The binder covers a patch of strand, helices and loops on a DJ-1/PfpI domain-containing protein from Faecalibaculum rodentium. The surface mixes many acidic side chains with a few basic and nonpolar ones. Every structure and outcome here is computed from modeled complexes, not measured.

Target sequence: MNTTDTKTAAILLAPGFEEIEALTPFDLLRRAGIDTTLVSVENKTGCTGTMGLEVTGLTPMKDYDFTKADALIIPGGPGYEVLEQNQEVTDLIQSFGRDKTLGAICAGSSIPGKLGLYKDRDYTVVPDLNGDFGGTFEKVHAVISGNIVTGISVGGAFEFALDLIRVLKSPEAADDIARATCWTL

Starting binder, 68 residues: MKIEKIKIPIESEEDYKEFIEDLEEYLKKYFKRRKLETGDIIFVSEKTTYFVKRRPGYVTIYIFTKEN

Predicted complex (target, then binder):
């Protein structure tokens, strides 16, 4: 339990991002009092998801101060290819996976895997993009491995977000959000 | 916050219930059990929380320890 500080998170969006995988952690982390920002890797203020939803009000990546963020969150969708081909993004993923909190879901979870961040760790990823990542693949909705949280796909987005809250705040904080959102009756 | 993890194979509903009862008996001196709204179970002490999540075929126990 932190005594004073608000936790901060950045969700990286590229064209073709998966709407549920990005917006579920955006919504749930904010409910938990985590200052969560949608960040455009293309340095724009808008982005269109893989299902055609246009989101505006994004912070351009060049204008976001990642040194003050506690967590970096990588959604899936076809946009994961834009993310993994961007050196600044892959450098951020390595830095947060090493020193801070990293969340990655679905195809987005394949990126830290390819970077070696799952070595000797449990993880999950959309099965079609699983690989030889040096860790233990778990076919479950979401996995906590110390400072790294992974989600399997769209169907795991809610548990992925709750696990992020558990890591950034506490199991009790995540339970409050699960109750407030009627996750279990 | 330091987070550790233990995975324990648990095949049947009966084995799961026995495991939870044994865990509670082992921890009861220093921990209080709470059932969360998610259906998951936690055992809470001043510094440490055991968060128990049931998976197909096994149980994962996350151990959250507060750092000084």
């Amino acid at each position: 339990m932190n005594t004073t500080d608000t936790k901060t998170a950045a969700i990286l969006l590229a064209p073709g991002f998966e709407e549920i995988e990005a917006l579920t952690p955006f919504d749930l982390l904010r409910r938990a009092g985590i200052d969560t920002t949608l960040v455009s890797v293309e340095n724009k203020t808008g982005c269109t998801g893989t299902m055609g939803l246009e989101v505006t009000g994004l912070t351009p990546m060049k204008d976001y101060d990642f040194t003050k963020a506690d967590a970096l969150i990588i959604p899936g969708g076809p946009g994961y290819e834009v993310l993994e081909q961007n050196q600044e993004v892959t450098d951020l993923i390595q830095s947060f996976g090493r020193d801070k909190t990293l969340g990655a879901i679905c195809a987005g979870s394949s990126i830290p895997g390819k970077l070696g961040l799952y070595k000797d760790r449990d993880y999950t990823v959309v099965p079609d993009l699983n690989g030889d990542f040096g860790g233990t693949f778990e076919k479950v909705h979401a996995v906590i491995s110390g400072n790294i949280v992974t989600g399997i796909s769209v169907g795991g987005a809610f548990e992925f977000a709750l696990d992020l809250i558990r890591v950034l705040k506490s199991p009790e904080a995540a339970d409050d959000i699960a109750r407030a959102t009627c996750w279990t009756l | 916050m330091k987070i550790e993890k233990i995975k324990i194979p648990i095949e049947s509903e009966e084995d799961y219930k026995e495991f939870i009862e044994d865990l509670e008996e082992y921890l009861k001196k220093y921990f209080k059990r709470r059932k969360l709204e998610t259906g998951d179970i936690i055992f809470v002490s001043e510094k440490t929380t055991y968060f128990v999540k049931r998976r197909p075929g096994y149980v994962t126990i996350y151990i959250f320890t507060k750092e000084n």

Each design alters the best binder so far, called the working design, and is compared with it. Residues numbered above 100 belong to the target, and the rest to the binder.

## Design 1: Ile3 and Arg55

Assume p.Ile3Thr and p.Arg55Leu are introduced. Does binding drop?

Prediction: Yes, sharply, and the model finds no reliable pose.

In the starting binder, Ile3 on strand 1 rests against the target's Val167. Arg55 on strand 4 packs against Val140, hydrogen-bonds to the Ala142 backbone and forms a salt bridge with Glu159. Threonine is less hydrophobic than isoleucine, and leucine cannot make arginine's polar contacts. Either could be responsible.

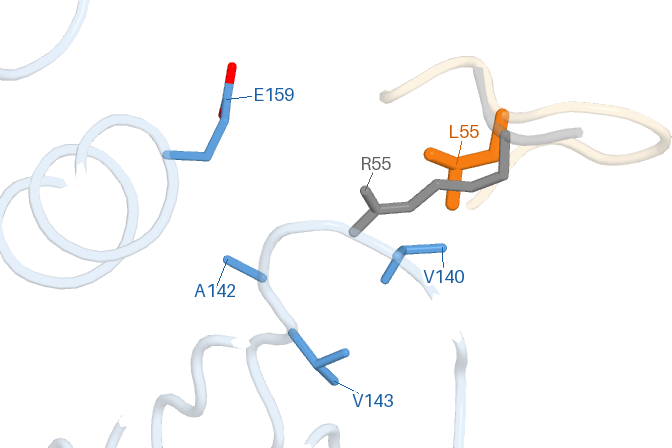
p.Arg55Leu near Val140, Ala142 and Glu159, with the old side chain gray, the new one orange and target residues blue. Here and below, any dashes link polar atoms that lie close in one sampled model; the text goes by what most predictions agree on, which may be fewer bonds.

## Design 2: Lys35 and Thr38

I'm worried p.Lys35Arg and p.Thr38Gly might wreck binding. Should I be?

Prediction: No, they should enhance it.

On strand 2, Lys35 has no stable contact, whereas Arg35 makes a backbone hydrogen bond to the target's Arg179. Glycine gives up Thr38's faint loop contacts, and the binder's Val44 and Thr49 now reach Glu172. The credit can't be divided, and both changes enter the working design.

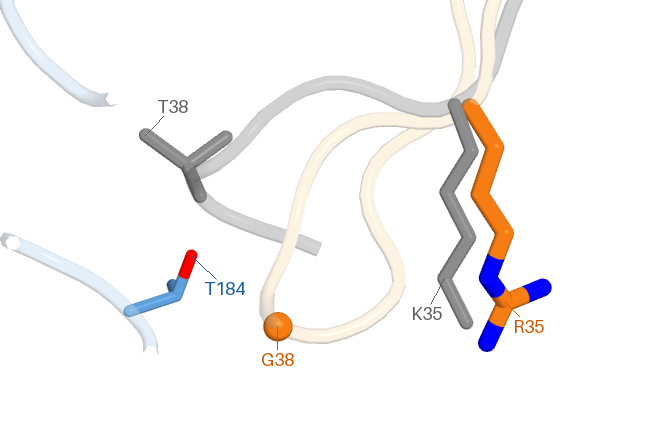
p.Thr38Gly and p.Lys35Arg with target Thr184, the old binder overlaid on the new pose.

## Design 3: Lys5 and Phe64

Does the variant with p.Lys5Gln and p.Phe64Leu bind more tightly or more loosely?

Prediction: Far more loosely, with no convincing pose.

Lys5 on strand 1 pairs with the target's Asp122 and Glu138 and hydrogen-bonds to the Ile144 backbone. Phe64 on strand 5 lies against Arg166 and Pro171. A charge and an aromatic ring go together, so this design can't tell their effects apart.

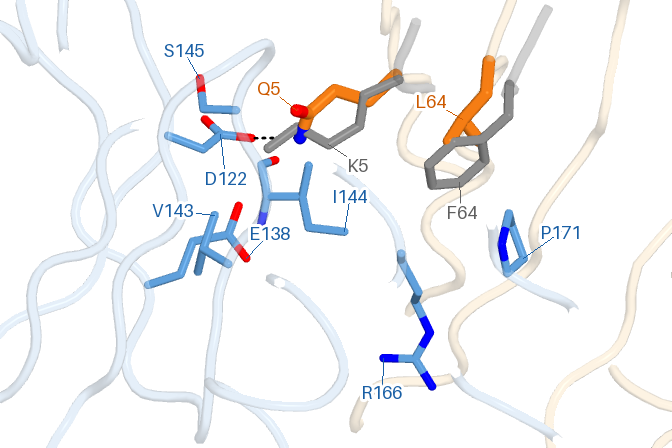
p.Lys5Gln and p.Phe64Leu with target Asp122, Glu138, Ile144, Arg166 and Pro171.

## Design 4: Glu37 and Pro56

What do p.Glu37Pro and p.Pro56Ser do to affinity?

Prediction: They reduce it.

Glu37 on strand 2 packs against the target's Thr184 and Leu185, while proline keeps only Thr184. In a loop, Ser56 loses Pro56's glancing contact with Val140. Proline lacks a backbone NH and often disturbs strands, which may contribute.

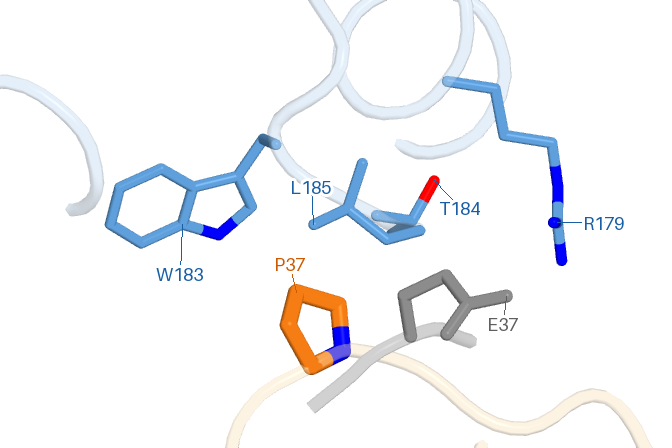
p.Glu37Pro beside target Arg179, Trp183, Thr184 and Leu185.

## Design 5: Asp22

Could you tell me whether p.Asp22Leu is likely to hurt the interaction?

Prediction: No, it probably stays about the same.

Position 22 sits on the binder's helix, where neither side chain holds a contact with the target. That probably explains the indifference, and Asp22 stays.

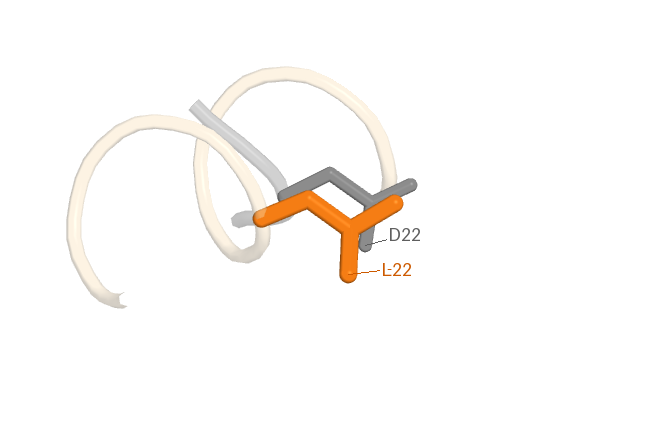
p.Asp22Leu, with no target residue near enough to draw.

## Design 6: Ile3 and Lys5

How would binding shift with p.Ile3Tyr and p.Lys5Trp?

Prediction: It would likely weaken greatly, leaving no trustworthy pose.

Ile3 fits against the target's Ile144 and Val167, and Lys5 pairs with Asp122 and Glu138. Two large rings may crowd this edge of the sheet, and tryptophan cannot form salt bridges.

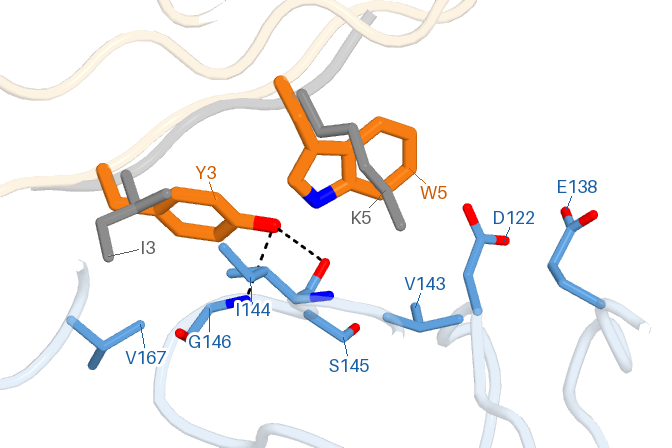
p.Ile3Tyr and p.Lys5Trp with target Asp122, Glu138, Ile144 and Val167.

## Design 7: Phe64

Assume p.Phe64Leu is introduced alone. Does binding drop?

Prediction: Yes, steeply, and no dependable pose emerges.

This change is enough by itself to account for design 3. Leucine is hydrophobic too, so the target's Arg166 and Pro171 seem to want something more specific, perhaps the flat aromatic face that arginine and proline often stack against.

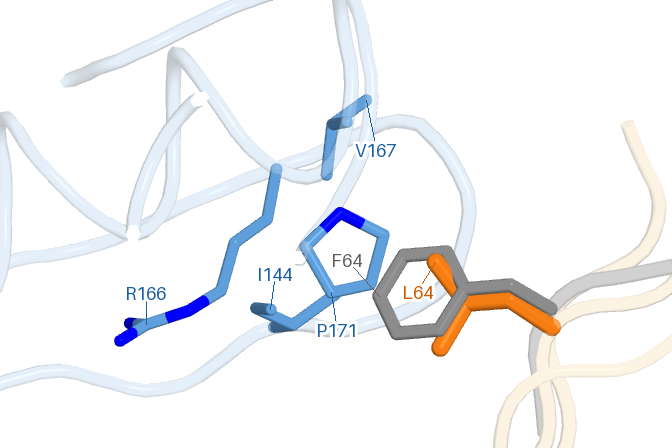
p.Phe64Leu among target Ile144, Arg166, Val167 and Pro171.

## Design 8: Leu36 and Phe64

Should I worry that p.Leu36Ile and p.Phe64Ser might wreck binding?

Prediction: Yes, binding is expected to worsen.

On strand 2, Ile36 loses Leu36's packing against the target's Asp175. Ser64 keeps Pro171 but not Arg166, which the binder's Ile3 now touches. The contacts don't explain why this pair costs less than leucine alone at 64.

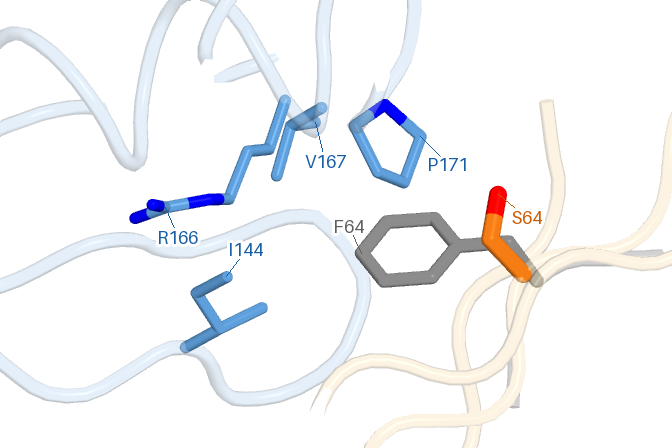
p.Phe64Ser among target Ile144, Arg166, Val167 and Pro171.

## Design 9: Leu36 and Phe64

Do p.Leu36Gln and p.Phe64Asn make binding tighter or looser?

Prediction: Much looser.

Gln36 lets go of the target's Asp175, and Asn64 holds only Pro171. The binder's Asp40 gains a salt bridge to Arg166, but Lys5 loses Glu138 and Tyr62 loses its hydrogen bond to the Ile144 backbone. The new pairing apparently doesn't compensate.

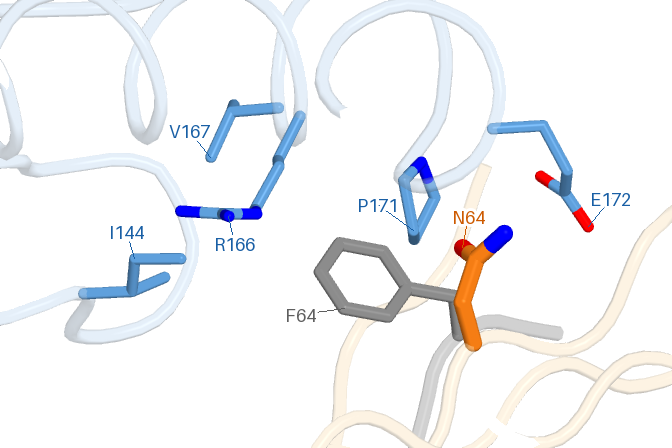
p.Phe64Asn near target Arg166, Pro171 and Glu172.

## Design 10: Lys7 and Tyr58

A basic question: what do p.Lys7Arg and p.Tyr58Asp do to affinity?

Prediction: They lower it.

Lys7 on strand 1 has a salt bridge with the target's Asp122, whereas arginine, despite its matching charge, only brushes Glu138. On strand 5, Asp58 loses Tyr58's hydrogen bond to Glu138 and may be repelled by this acidic area. The binder's Arg55 gains Glu138 but releases the Ala142 backbone.

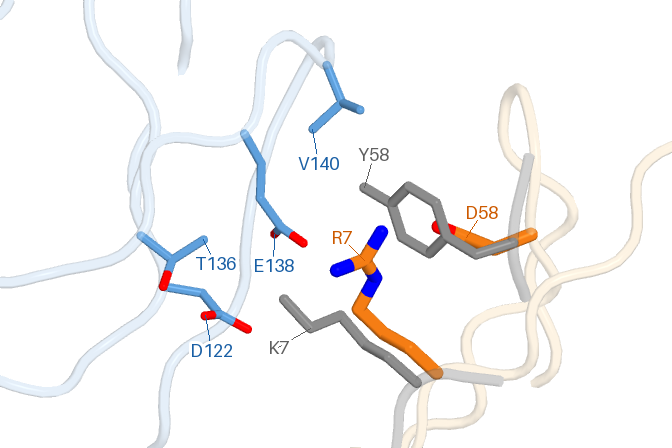
p.Lys7Arg and p.Tyr58Asp with target Asp122, Thr136, Glu138 and Val140.

## Design 11: Glu37

Is p.Glu37Asn likely to hurt the interaction?

Prediction: No, it should help.

Where Glu37 packs against the target's Thr184 and Leu185, Asn37 hydrogen-bonds to Asp175 and Thr184 and packs against Arg179. A neutral amide that donates hydrogen bonds plausibly suits Asp175 better than another acid does. The binder's Arg33 and Arg35 gain salt bridges to Glu172, although Arg34 loses those to Asp175 and Asp176. Asn37 joins the working design.

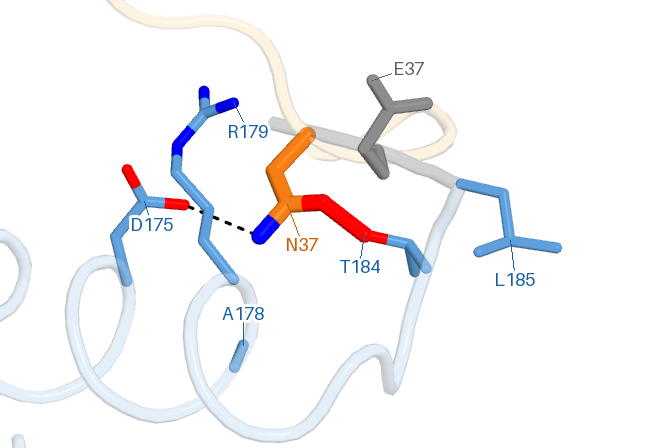
p.Glu37Asn beside target Asp175, Arg179, Thr184 and Leu185.

## Design 12: Lys5 and Arg55

How would binding shift if the binder took on p.Lys5Trp and p.Arg55Met?

Prediction: It would probably weaken a great deal.

Trp5 trades salt bridges with the target's Asp122 and Glu138 for packing against Gly146. Met55 touches Glu138 and Val140 but loses the hydrogen bond to the Ala142 backbone. The binder shifts, and Ile3 leaves Ile144 and Gly146. These polar contacts may help hold the sheet in place.

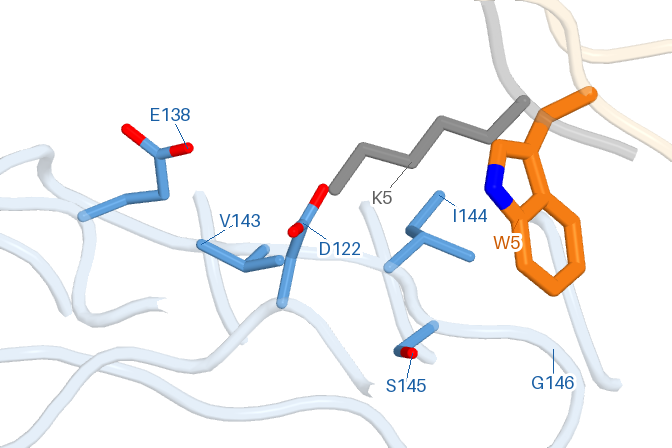
p.Lys5Trp near target Asp122, Glu138, Ser145 and Gly146.

## Design 13: Ile3 and Arg35

Assume p.Ile3Ser and p.Arg35His are introduced. Does binding drop?

Prediction: Yes, by a wide margin.

Ile3 nestles against the target's Ile144, Gly146 and Val167, while serine only skims Ile144 and Gly146. Arg35 by now forms salt bridges with Glu172, Asp175 and Asp176, all lost with the shorter, mostly neutral histidine. Both losses could matter.

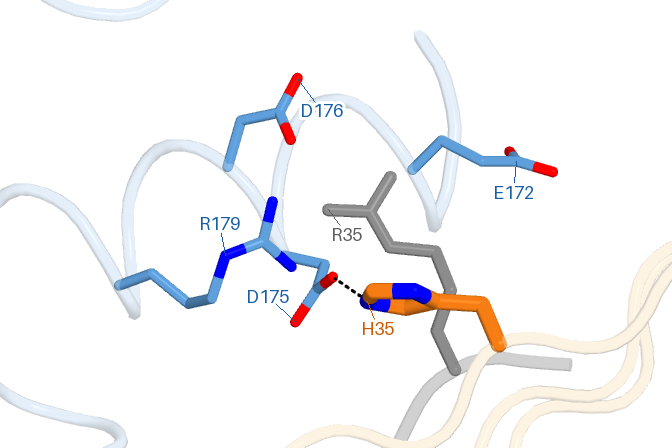
p.Arg35His facing target Glu172, Asp175, Asp176 and Arg179.

## Design 14: Lys7 and Phe51

I'm worried about p.Lys7Thr and p.Phe51Asp. Should I be?

Prediction: Yes, binding looks far worse, and the model can't settle on a pose.

Threonine cannot replace Lys7's salt bridge to the target's Asp122. Phe51 on strand 4 shares Arg166 and Pro171 with Phe64, so aspartate there may leave a charge in a space better filled by a ring.

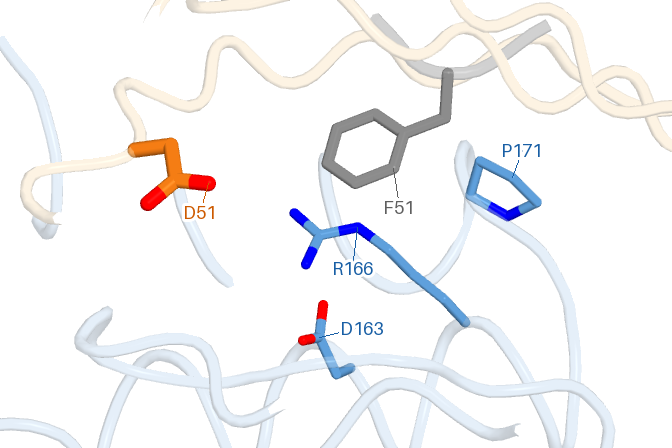
p.Phe51Asp with target Asp163, Arg166 and Pro171, the variant overlaid on the earlier pose.

## Design 15: Leu36 and Lys66

Would you tell me whether p.Leu36Glu and p.Lys66Glu tighten or loosen binding?

Prediction: They tighten it.

Position 36 keeps its backbone hydrogen bond to the target's Arg179, and loop position 66 has no lasting contact before or after. Asn37 even loses its packing against Asp175, so the contacts don't explain the gain. Both glutamates are carried forward.

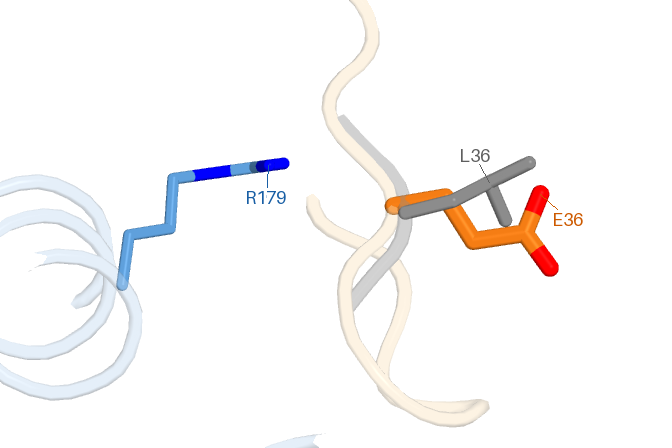
p.Leu36Glu next to target Arg179.

## Design 16: Ile3 and Gly38

What happens to affinity with p.Ile3Ser and p.Gly38Tyr?

Prediction: It falls sharply.

Ser3 again loses the target's Val167 and only grazes Ile144 and Gly146. Tyr38 packs against Thr184, which glycine hardly reaches, while Tyr62 loses its hydrogen bond to the Ile144 backbone. Ser3 is a suspect, being shared with design 13, but it is never tested alone.

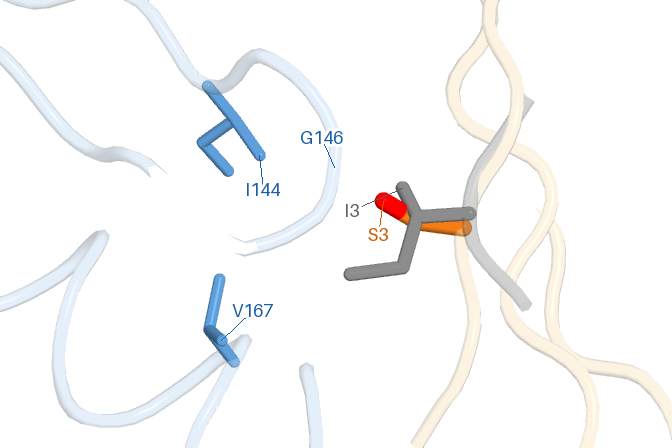
p.Ile3Ser beside target Ile144, Gly146 and Val167.

## Design 17: Arg33 and Phe64

Are p.Arg33Glu and p.Phe64Ala likely to hurt the interaction?

Prediction: Yes, they probably do.

Reversing the charge at 33, on strand 2, removes a salt bridge to the target's Glu172, and Arg35 loses its own to that residue. Ala64 keeps Pro171 but not Arg166. The binder's Met1 gains contacts with Val167, Lys169 and Ser170, apparently too little to compensate.

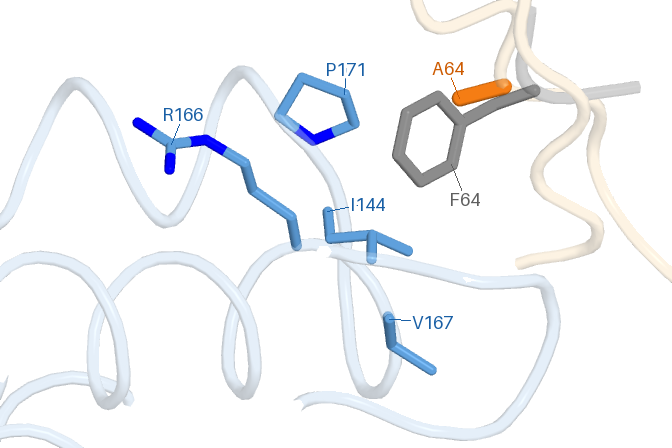
p.Phe64Ala among target Ile144, Arg166, Val167 and Pro171.

## Design 18: Lys5 and Lys53

How would binding shift with p.Lys5His and p.Lys53Arg?

Prediction: It would probably strengthen.

His5 gives up lysine's salt bridges but hydrogen-bonds to the target's Asp122 and packs against Ser145, while Lys7 picks up Glu138. So position 5 seems not to require a positive charge. On strand 4, Lys53 pairs with Glu159, whereas arginine's broader tip also reaches Asp163, despite the like charge of nearby Arg166. Neither change is isolated, and both are kept.

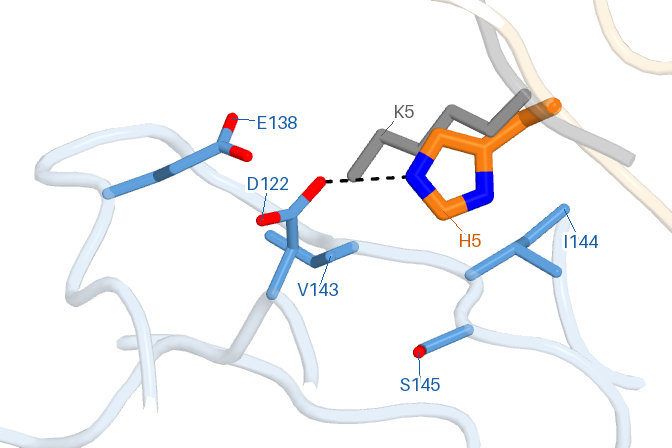
p.Lys5His near target Asp122, Glu138, Ile144 and Ser145.

## What this target wants

Design 18 is the best overall, with a confidently modeled interface and predicted binding far better than the start's. It carries p.Lys5His, p.Lys35Arg, p.Leu36Glu, p.Glu37Asn, p.Thr38Gly, p.Lys53Arg and p.Lys66Glu.

Final sequence: MKIEHIKIPIESEEDYKEFIEDLEEYLKKYFKRRRENGGDIIFVSEKTTYFVRRRPGYVTIYIFTEEN

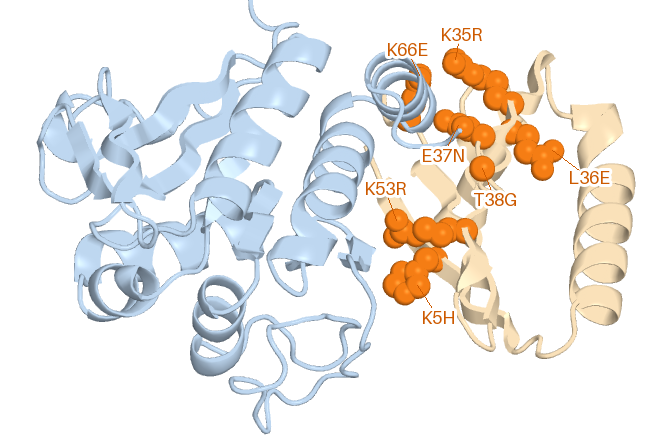
The final complex, with the target pale blue, the binder pale orange and changed side chains as orange spheres.

The predictions favor a nonpolar core on the binder's sheet: Phe51 and Phe64 against the target's Arg166 and Pro171, Tyr62 against Ile144, and Ile3 against Gly146 and Val167.

Around that core, they favor positive charges and hydrogen-bond donors facing the target's acids. His5, Lys7 and Tyr58 meet Asp122 and Glu138, Arg53 and Arg55 meet Glu159 and Asp163, and Arg33 and Arg35 meet the stretch from Glu172 to Asp176. A neutral Asn37 links Asp175 and Thr184.

They argue against replacing Phe64 with a nonaromatic residue, swapping Ile3 for something polar or bulky, putting tryptophan at 5 or proline at 37, stripping the charge from 35 or 55, and placing acids at 33, 51 or 58. The case is clearest for keeping Phe64 and choosing Asn37, since each rests on a single change. The other preferences are inferred from paired changes and modeled contacts.